# A nanobody against ferrous iron transport protein A

The target is ferrous iron transport protein A from the TACK group of archaea: MEAVSLDSVREGARVTVLQINGDGWVRRLYQMGVLPGSKLEVVFNRGFGPLIVRVGDTEISIGRGIARKILVRVDES

The starting binder is a nanobody of 122 residues: QVQLQESGGGLVQAGGSLRLSCAVSGSIFGIHFVDWYRQAPGKQRELVASLSGGGNTLYADSVKGRFTITRDNAKNTVYLQMNSLKPEDTAVYYCHAVIALDEDGYLVRQYWGQGTQVTVSS

Folding the sequences together gives this model.
């Protein structure tokens, strides 16, 4: 099982958050439901601009700089 | 409520030009992406151009060098300048946007316009 950064994950993939490497901004992610163990679906990834992910019934924007610091496991292929 | 309104479509001869507009109305905190898609009869909808809030652009190979996406932030309007039009550009063109719903830009929602017809005759 291989960990990858969230910014590299293709649209439509479901992932489990493994680790968030950062400070300061991590609290906001936790408030939005993005923390180790969380299930996310990558809804939108153009390779530039923010990623759009679904957490439960909510879509949220995650900037690419932050997404690079979020390690995930892709759960399905 | 947020609405996208396309305009500027029509009939044009091959080699001609059109400029499509997409006006974004309603209470918004910002635009992460604005895109143009098109759908020709019997084909799947395809991405034509995308513009991010940071100014990055993406174009389908079939329109590179001929189409340009731009934005007027003061009017909350996005444009698609279409030059050197070909009959194969004939399609309904749809505006699509990813809109921030909160001040911090974290909550988002996707919106689609109703489409505007572009017909390029030989």
């Amino acid at each position: 099982m291989e960990a990858v950064s969230l910014d590299s994950v293709r649209e439509g993939a479901r992932v489990t958050v493994l680790q968030i490497n950062g400070d300061g901004w991590v609290r906001r992610l936790y408030q939005m439901g993005v923390l180790p163990g969380s299930k996310l679906e990558v809804v939108f990834n153009r390779g530039f601009g923010p990623l759009i992910v679904r957490v439960g019934d909510t879509e949220i924007s995650i900037g690419r700089g932050i997404a690079r610091k979020i390690l995930v496991r892709v759960d399905e292929s | 409520q947020v609405q996208l309104q396309e305009s500027g479509g029509g009939l044009v001869q091959a080699g001609g030009s059109l400029r499509l507009s997409c006006a974004v109305s309603g209470s918004i905190f910002g635009i992460h992406f604005v895109d143009w898609y098109r759908q020709a009869p019997g084909k799947q909808r395809e991405l034509v151009a995308s513009l991010s809030g940071g100014g990055n652009t993406l174009y389908a190979d079939s329109v590179k060098g001929r189409f340009t996406i731009t934005r007027d932030n003061a009017k909350n309007t996005v444009y698609l300048q279409m030059n050197s039009l070909k009959p194969e550009d004939t399609a309904v063109y749809y505006c699509h946007a990813v809109i921030a719903l909160d001040e911090d830009g974290y909550l988002v929602r996707q919106y689609w316009g109703q489409g505007t017809q572009v017909t390029v005759s030989s």

The site comprises a target loop (R46, F48, G49, P50), strands (including F44, I52 and E59 to S61) and a helical patch (R28, L29, M32). The nanobody's CDR1 and CDR2 meet the loop, while CDR3 pairs with the strand edge and reaches the helix. Numbering is sequential along each chain and follows no antibody scheme. All structures and binding outcomes here are computed predictions, and none has been measured.

## The CDR3 strand and the rim of CDR2

The first design changes the binder's N to Y at position 56 and Y to E at position 106. It seems from the prediction to bind less strongly than the start. Originally, N56 touches target F48, while Y106 rests on target R28 and M32 and forms a backbone hydrogen bond with target S61. The variant has no reliable pose, and either substitution could be responsible.

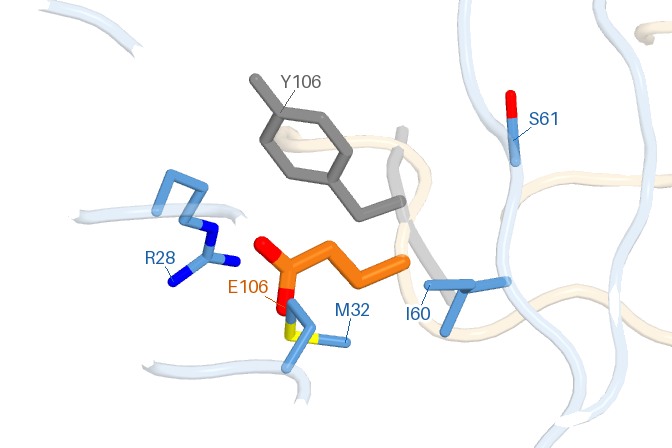
Y to E at position 106, laid onto the earlier pose, with the old side chain gray, the new one orange and target R28, M32, I60 and S61 blue. Here and below, any dashes link polar atoms that lie close in one sampled model; the text follows the consensus of the predictions, so the two can differ.

Where L to F is made at position 58 of CDR2, predicted affinity is preserved. Both side chains lie against target F48, so an aromatic ring apparently offers nothing beyond leucine. The start remains the best design so far.

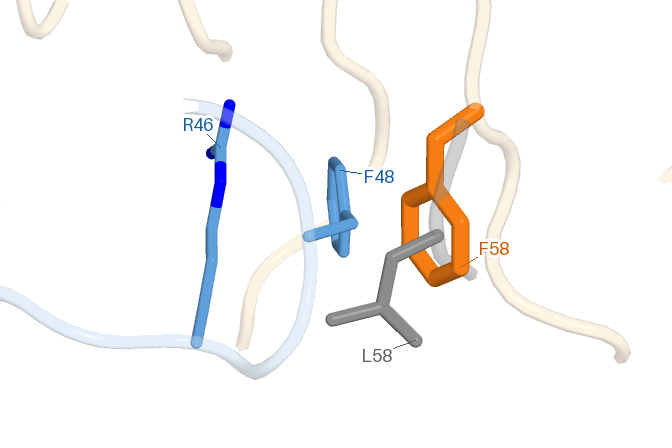
L to F at position 58, beside target R46 and F48.

Following Y to Q at position 106, the target is expected to be bound as well as before. Glutamine keeps the backbone bond to target S61 but gives up the contacts with R28 and M32, which suggests that the tyrosine ring contributes little on balance.

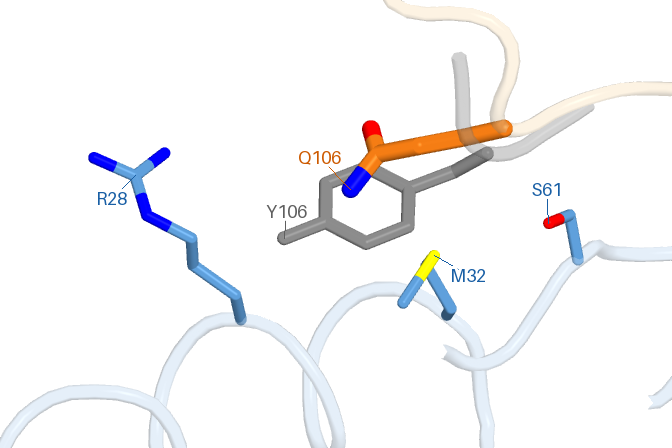
Y to Q at position 106, with target R28, M32 and S61.

With S to L at position 50 and L to P at position 58, the binder is predicted to bind less strongly than the start. Its S50 only grazes target R46, and its L58 lies on target F48; the variant cannot be placed with confidence. Proline lacks a backbone NH and may disturb the binder's strand, although the two effects cannot be separated.

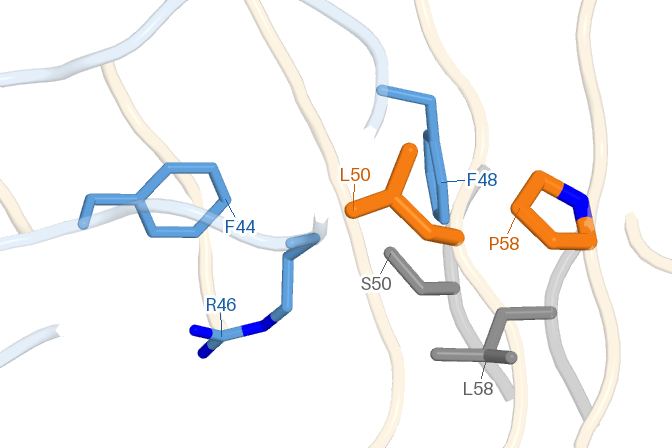
S to L at position 50 and L to P at position 58, near target F44, R46 and F48.

Where Y to N is made at position 106, computed affinity slips. No dependable pose replaces the one in which tyrosine meets target R28, M32 and S61. Since glutamine is tolerated, polarity alone is an unlikely cause. Asparagine is shorter and less suited to an extended backbone, which may matter where two strands pair.

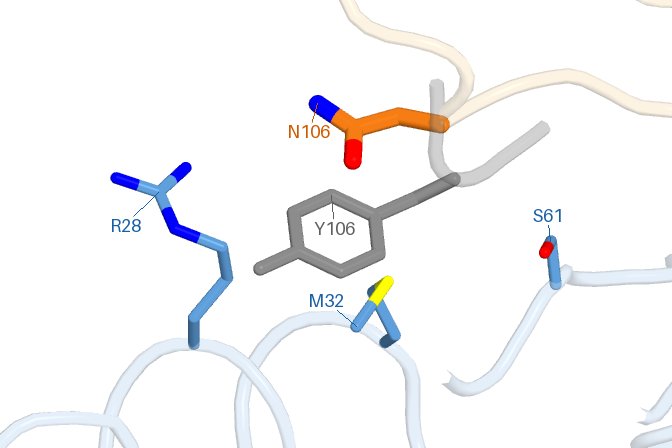
Y to N at position 106, with target R28, M32 and S61.

## CDR1 and the target loop

Following D to W at position 35 and T to I at position 57, predicted binding is worse than at the start. Binder D35 forms a salt bridge with target R46, whereas T57 hardly reaches target F48. Exchanging the acid for a bulky ring is the likelier cause, but the substitutions come together and the new pose is uncertain.

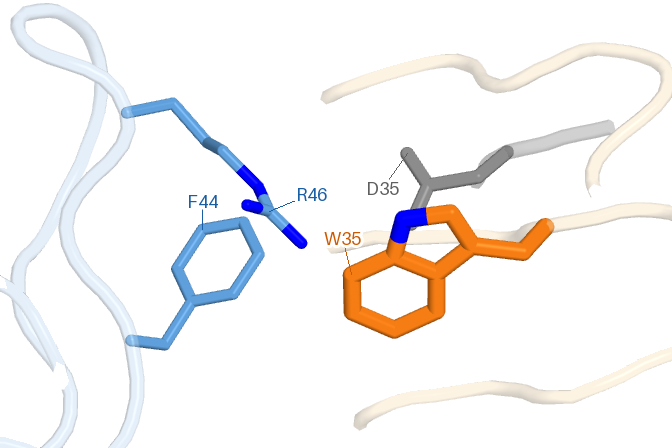
D to W at position 35, near target F44 and R46.

The variant with Q in place of F at position 33 seems, in the model, to bind less strongly than the start. The binder's phenylalanine nestles among target F44, R46, F48, G49 and P50, and with glutamine no convincing pose emerges. A flexible amide is probably a poor match for this largely nonpolar hollow.

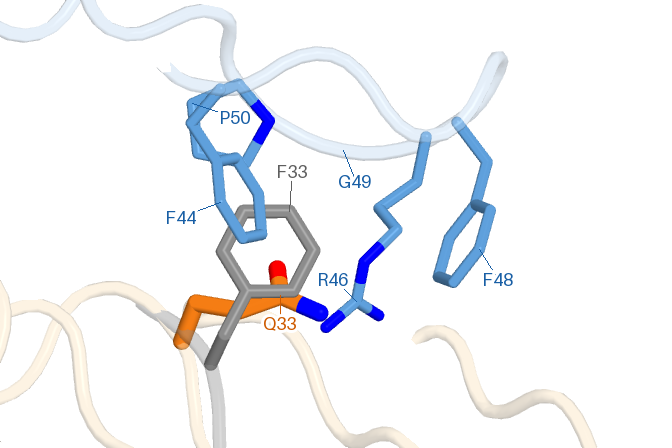
F to Q at position 33, among target F44, R46, F48, G49 and P50.

Where F to I is made at position 33, modelled affinity holds. Isoleucine touches only target F44 and P50, so a smaller hydrophobic contact can apparently suffice in this setting.

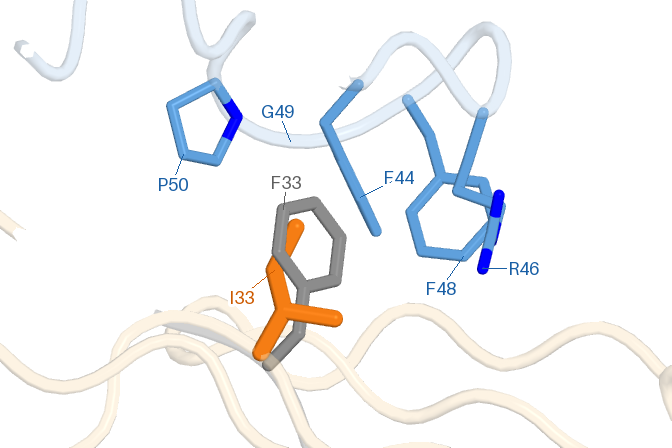
F to I at position 33, among target F44, R46, F48, G49 and P50.

## The strand edge, target F48 and the helix

Following T to D at position 57 and V to G at position 108, the target is predicted to be bound worse than by the start. Binder T57 is peripheral, but V108 covers target I52, E59 and I60 and bonds to the backbone of E59. Glycine removes that cover and loosens the chain, a plausible but unisolated cause. The variant's placement is unresolved.

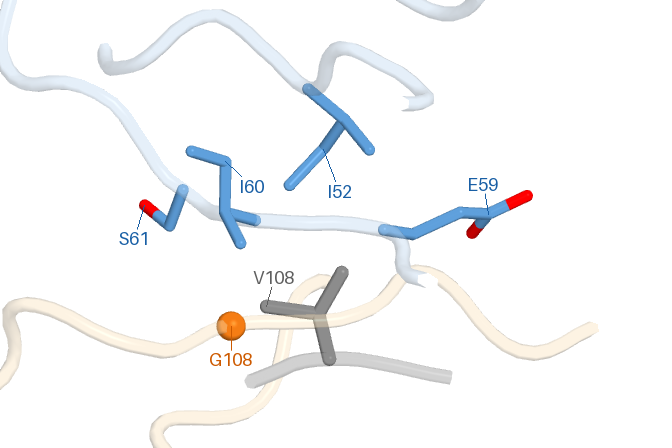
V to G at position 108, facing target I52, E59, I60 and S61.

The design with S to Y at position 52 and L to D at position 58 also appears weaker than the start in the prediction. Both original binder residues touch target F48, and no trustworthy pose survives their replacement. Tyrosine may crowd that ring, or aspartate may deprive it of a nonpolar partner.

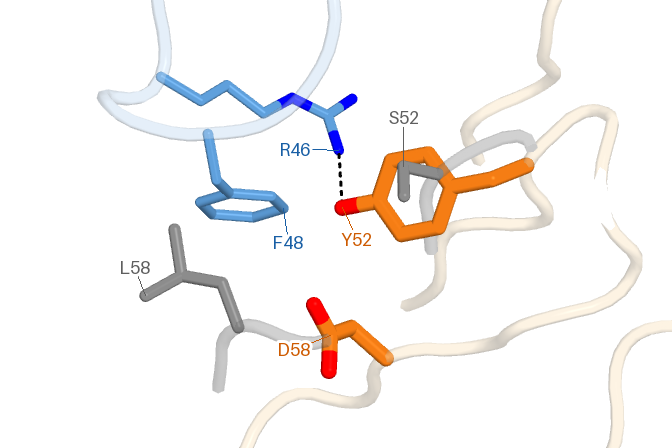
S to Y at position 52 and L to D at position 58, near target R46 and F48.

Where Y to M is made at position 106, predicted affinity climbs sharply. Methionine retains the contacts with target R28 and M32 and the backbone bond to S61, and it also reaches I60. Its flexible, nonpolar chain probably fits between helix and strand better than a rigid ring or a polar amide does. This becomes the best design so far, and M106 is carried forward.

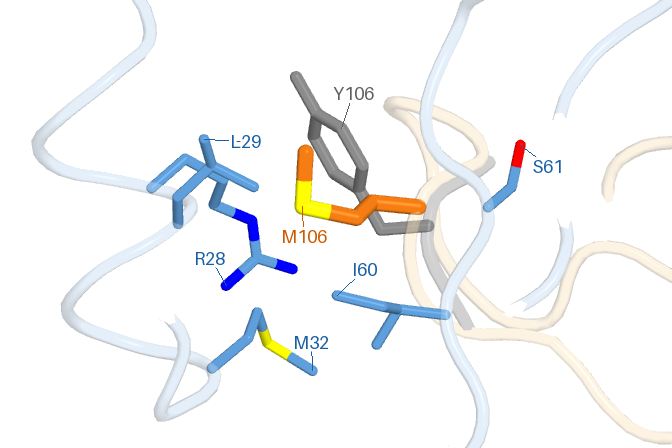
Y to M at position 106, with target R28, L29, M32, I60 and S61.

## The loop and its neighbouring strands

Following F to Y at position 33, the target is expected to be bound as well as by the best design so far. Tyrosine trades contact with target F44 for R46 and adds hydrogen bonds to the backbone of F48 and P50. These may merely repay the cost of taking a hydroxyl out of water. Phenylalanine stays.

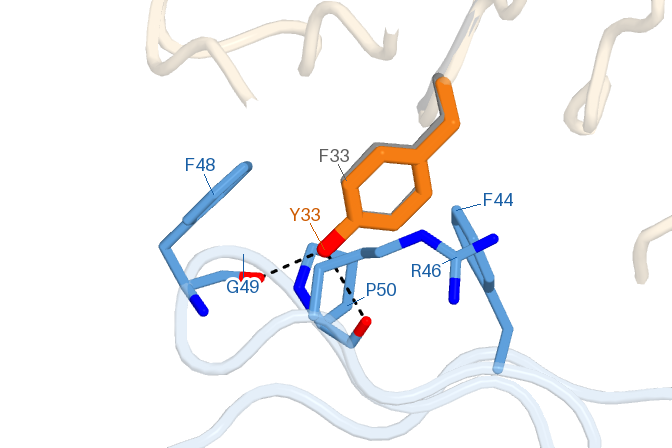
F to Y at position 33, among target F44, R46, F48, G49 and P50.

With S to V at position 50 and Q to R at position 110, the binder is predicted to bind more strongly than the best design so far. Valine settles against target R46 and F48, where serine scarcely made contact. Arginine turns a hydrogen bond with target E59 into a salt bridge and lies along V43 and F44, despite the nearby positive charge of target R54. Contact with target I52 also passes from binder V108 to F33. Either substitution could supply the gain, and both join M106 in the new best design so far.

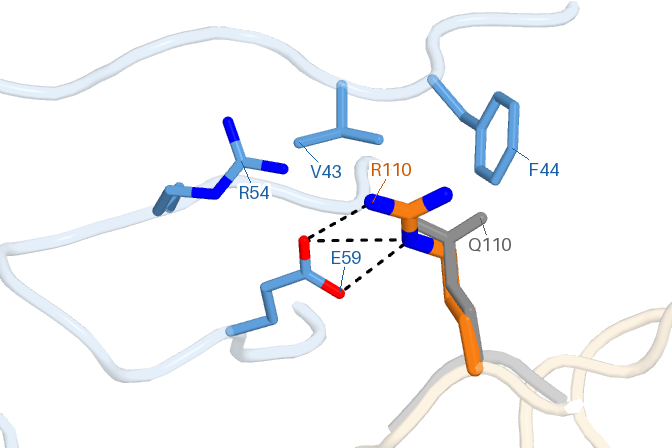
Q to R at position 110, with target V43, F44, R54 and E59.

Where F to Y at position 33 accompanies L to K at position 58, computed affinity is preserved. Tyrosine again bonds to the backbone of target F48 and P50, and it loses contact with G49. Lysine still lies on target F48, presumably through its hydrocarbon stem. Neither is kept.

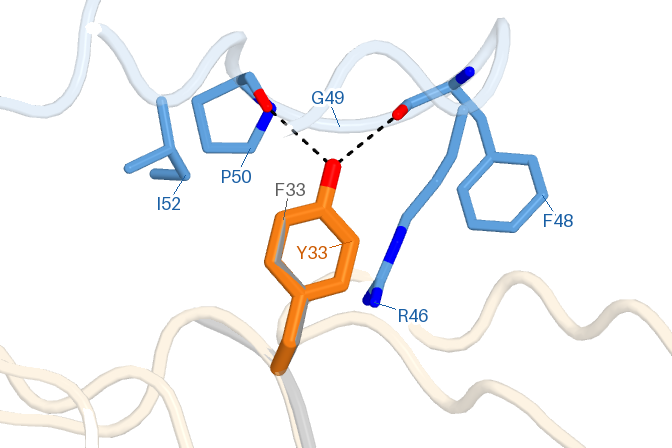
F to Y at position 33, among target R46, F48, G49, P50 and I52.

Following S to W at position 52 and L to K at position 58, predicted binding is worse than for the best design so far. Both positions still touch target F48, and tryptophan adds G49, but binder H32 loses target P50 and other contacts shift. Lysine is tolerated in the preceding design, so the large indole is the likelier culprit, perhaps by nudging the target loop.

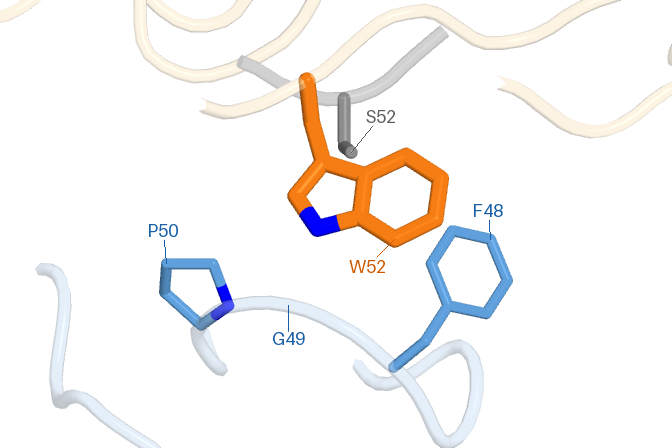
S to W at position 52, beside target F48, G49 and P50.

The variant with F to L at position 33 and T to S at position 57 seems, by prediction, to bind far less strongly than the best design so far. Position 57 stays marginal, while leucine abandons the target loop and I52 and touches only F44. Binder H32, V50 and V98 each lose a contact too. Poorer filling of the hollow may contribute, but isoleucine is tolerated in the starting binder with few contacts, so this does not fully explain the drop.

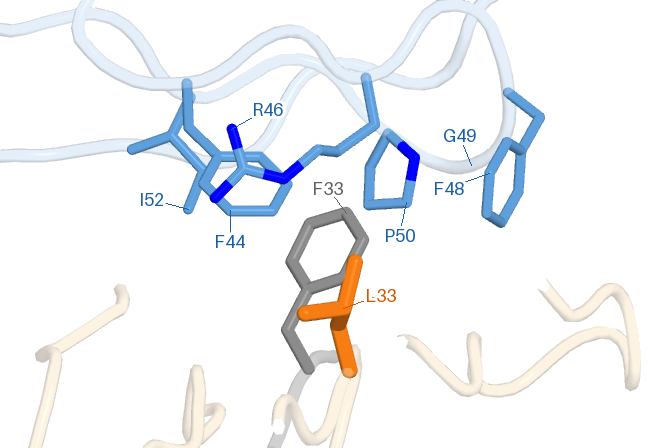
F to L at position 33, with target F44, R46, F48, G49, P50 and I52.

## The tip and flanks of CDR3

Where D to V at position 102 is paired with G to H at position 105, modelled affinity is unchanged. Valine gives up a salt bridge with target R28, and histidine, like glycine, only brushes target S61. Binder M106 also loses contact with R28. The bridge appears dispensable, perhaps because binder D104 serves the same arginine. Neither substitution is kept.

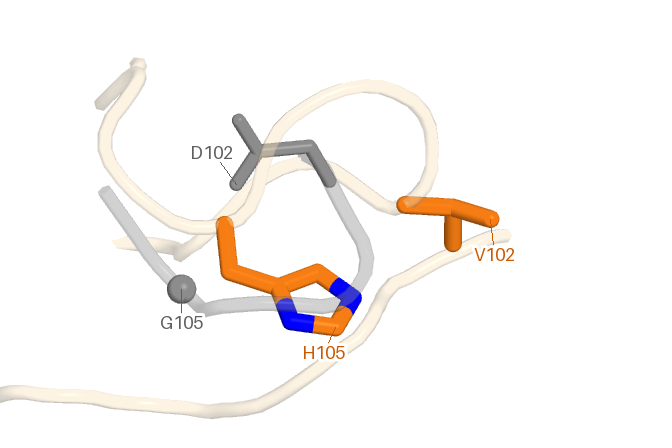
D to V at position 102 and G to H at position 105, with the old binder laid onto the new pose and no target residue close enough to draw.

Following D to E at position 104 and R to T at position 110, the target is predicted to be bound far worse than by the best design so far. Glutamate keeps the salt bridge with target R28, but threonine loses the bridge to target E59 and most of the contact with V43 and F44. This points to position 110, although the longer acid may contribute, since binder M106 also slips off target L29.

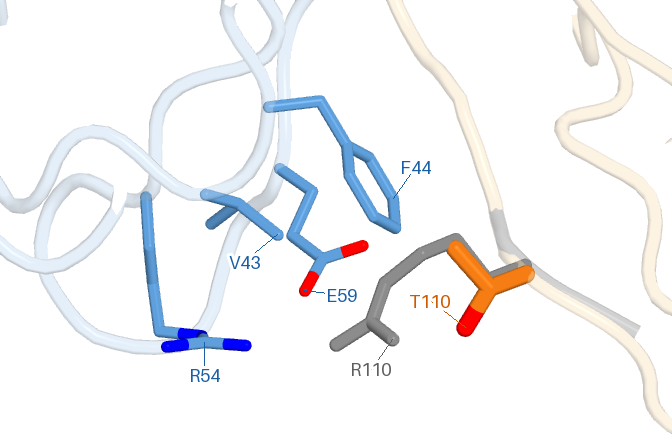
R to T at position 110, with target V43, F44, R54 and E59.

With S to F at position 52 and V to E at position 98, predicted binding is far weaker than for the best design so far. Binder S52 adjoins target F48, and V98 sits on target F44 and I52; the variant yields no credible pose. Crowding at the loop and burial of a charge are both possible causes.

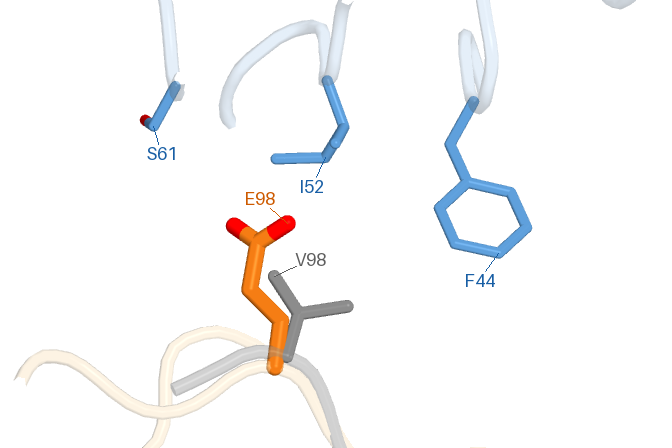
V to E at position 98, laid onto the earlier pose, near target F44, I52 and S61.

## What the target wants from a binder

The best design overall carries Y to M at position 106, S to V at position 50 and Q to R at position 110. It is predicted to bind far better than the start, with a confidently modelled interface.

Its sequence is: QVQLQESGGGLVQAGGSLRLSCAVSGSIFGIHFVDWYRQAPGKQRELVAVLSGGGNTLYADSVKGRFTITRDNAKNTVYLQMNSLKPEDTAVYYCHAVIALDEDGMLVRRYWGQGTQVTVSS

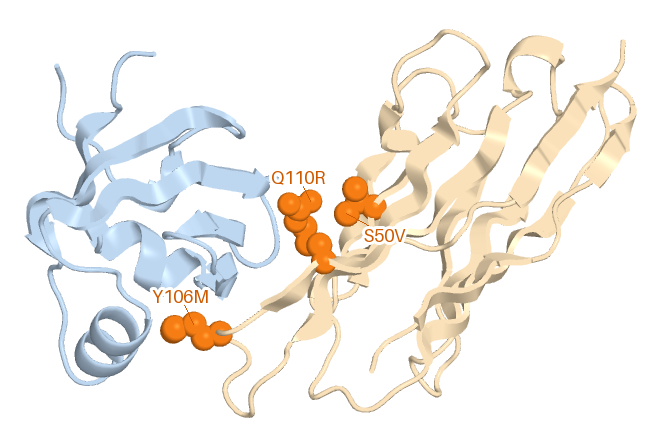
The final complex, with the target pale blue, the binder pale orange and the side chains that differ from the start as orange spheres.

The predictions most clearly favor methionine at binder position 106, a flexible hydrophobe that reaches target R28, L29, M32 and I60 while its backbone pairs with S61. They also favor valine at 50, against target R46 and F48, together with arginine at 110, which spans target V43, F44 and E59.

At the target loop, the predictions support phenylalanine or tyrosine at binder position 33, a small residue at 52, and a side chain with ample hydrocarbon at 58. Designs expected to bind well also retain D35 opposite target R46, an acid near target R28, and V98 and V108 on the target's strands.

The predictions disfavor glutamine at binder position 33 and asparagine at 106. On the weaker evidence of paired substitutions, they also disfavor leucine at 33, tryptophan at 35, aromatic rings at 52, proline or aspartate at 58, glutamate at 98 or 106, glycine at 108 and threonine at 110.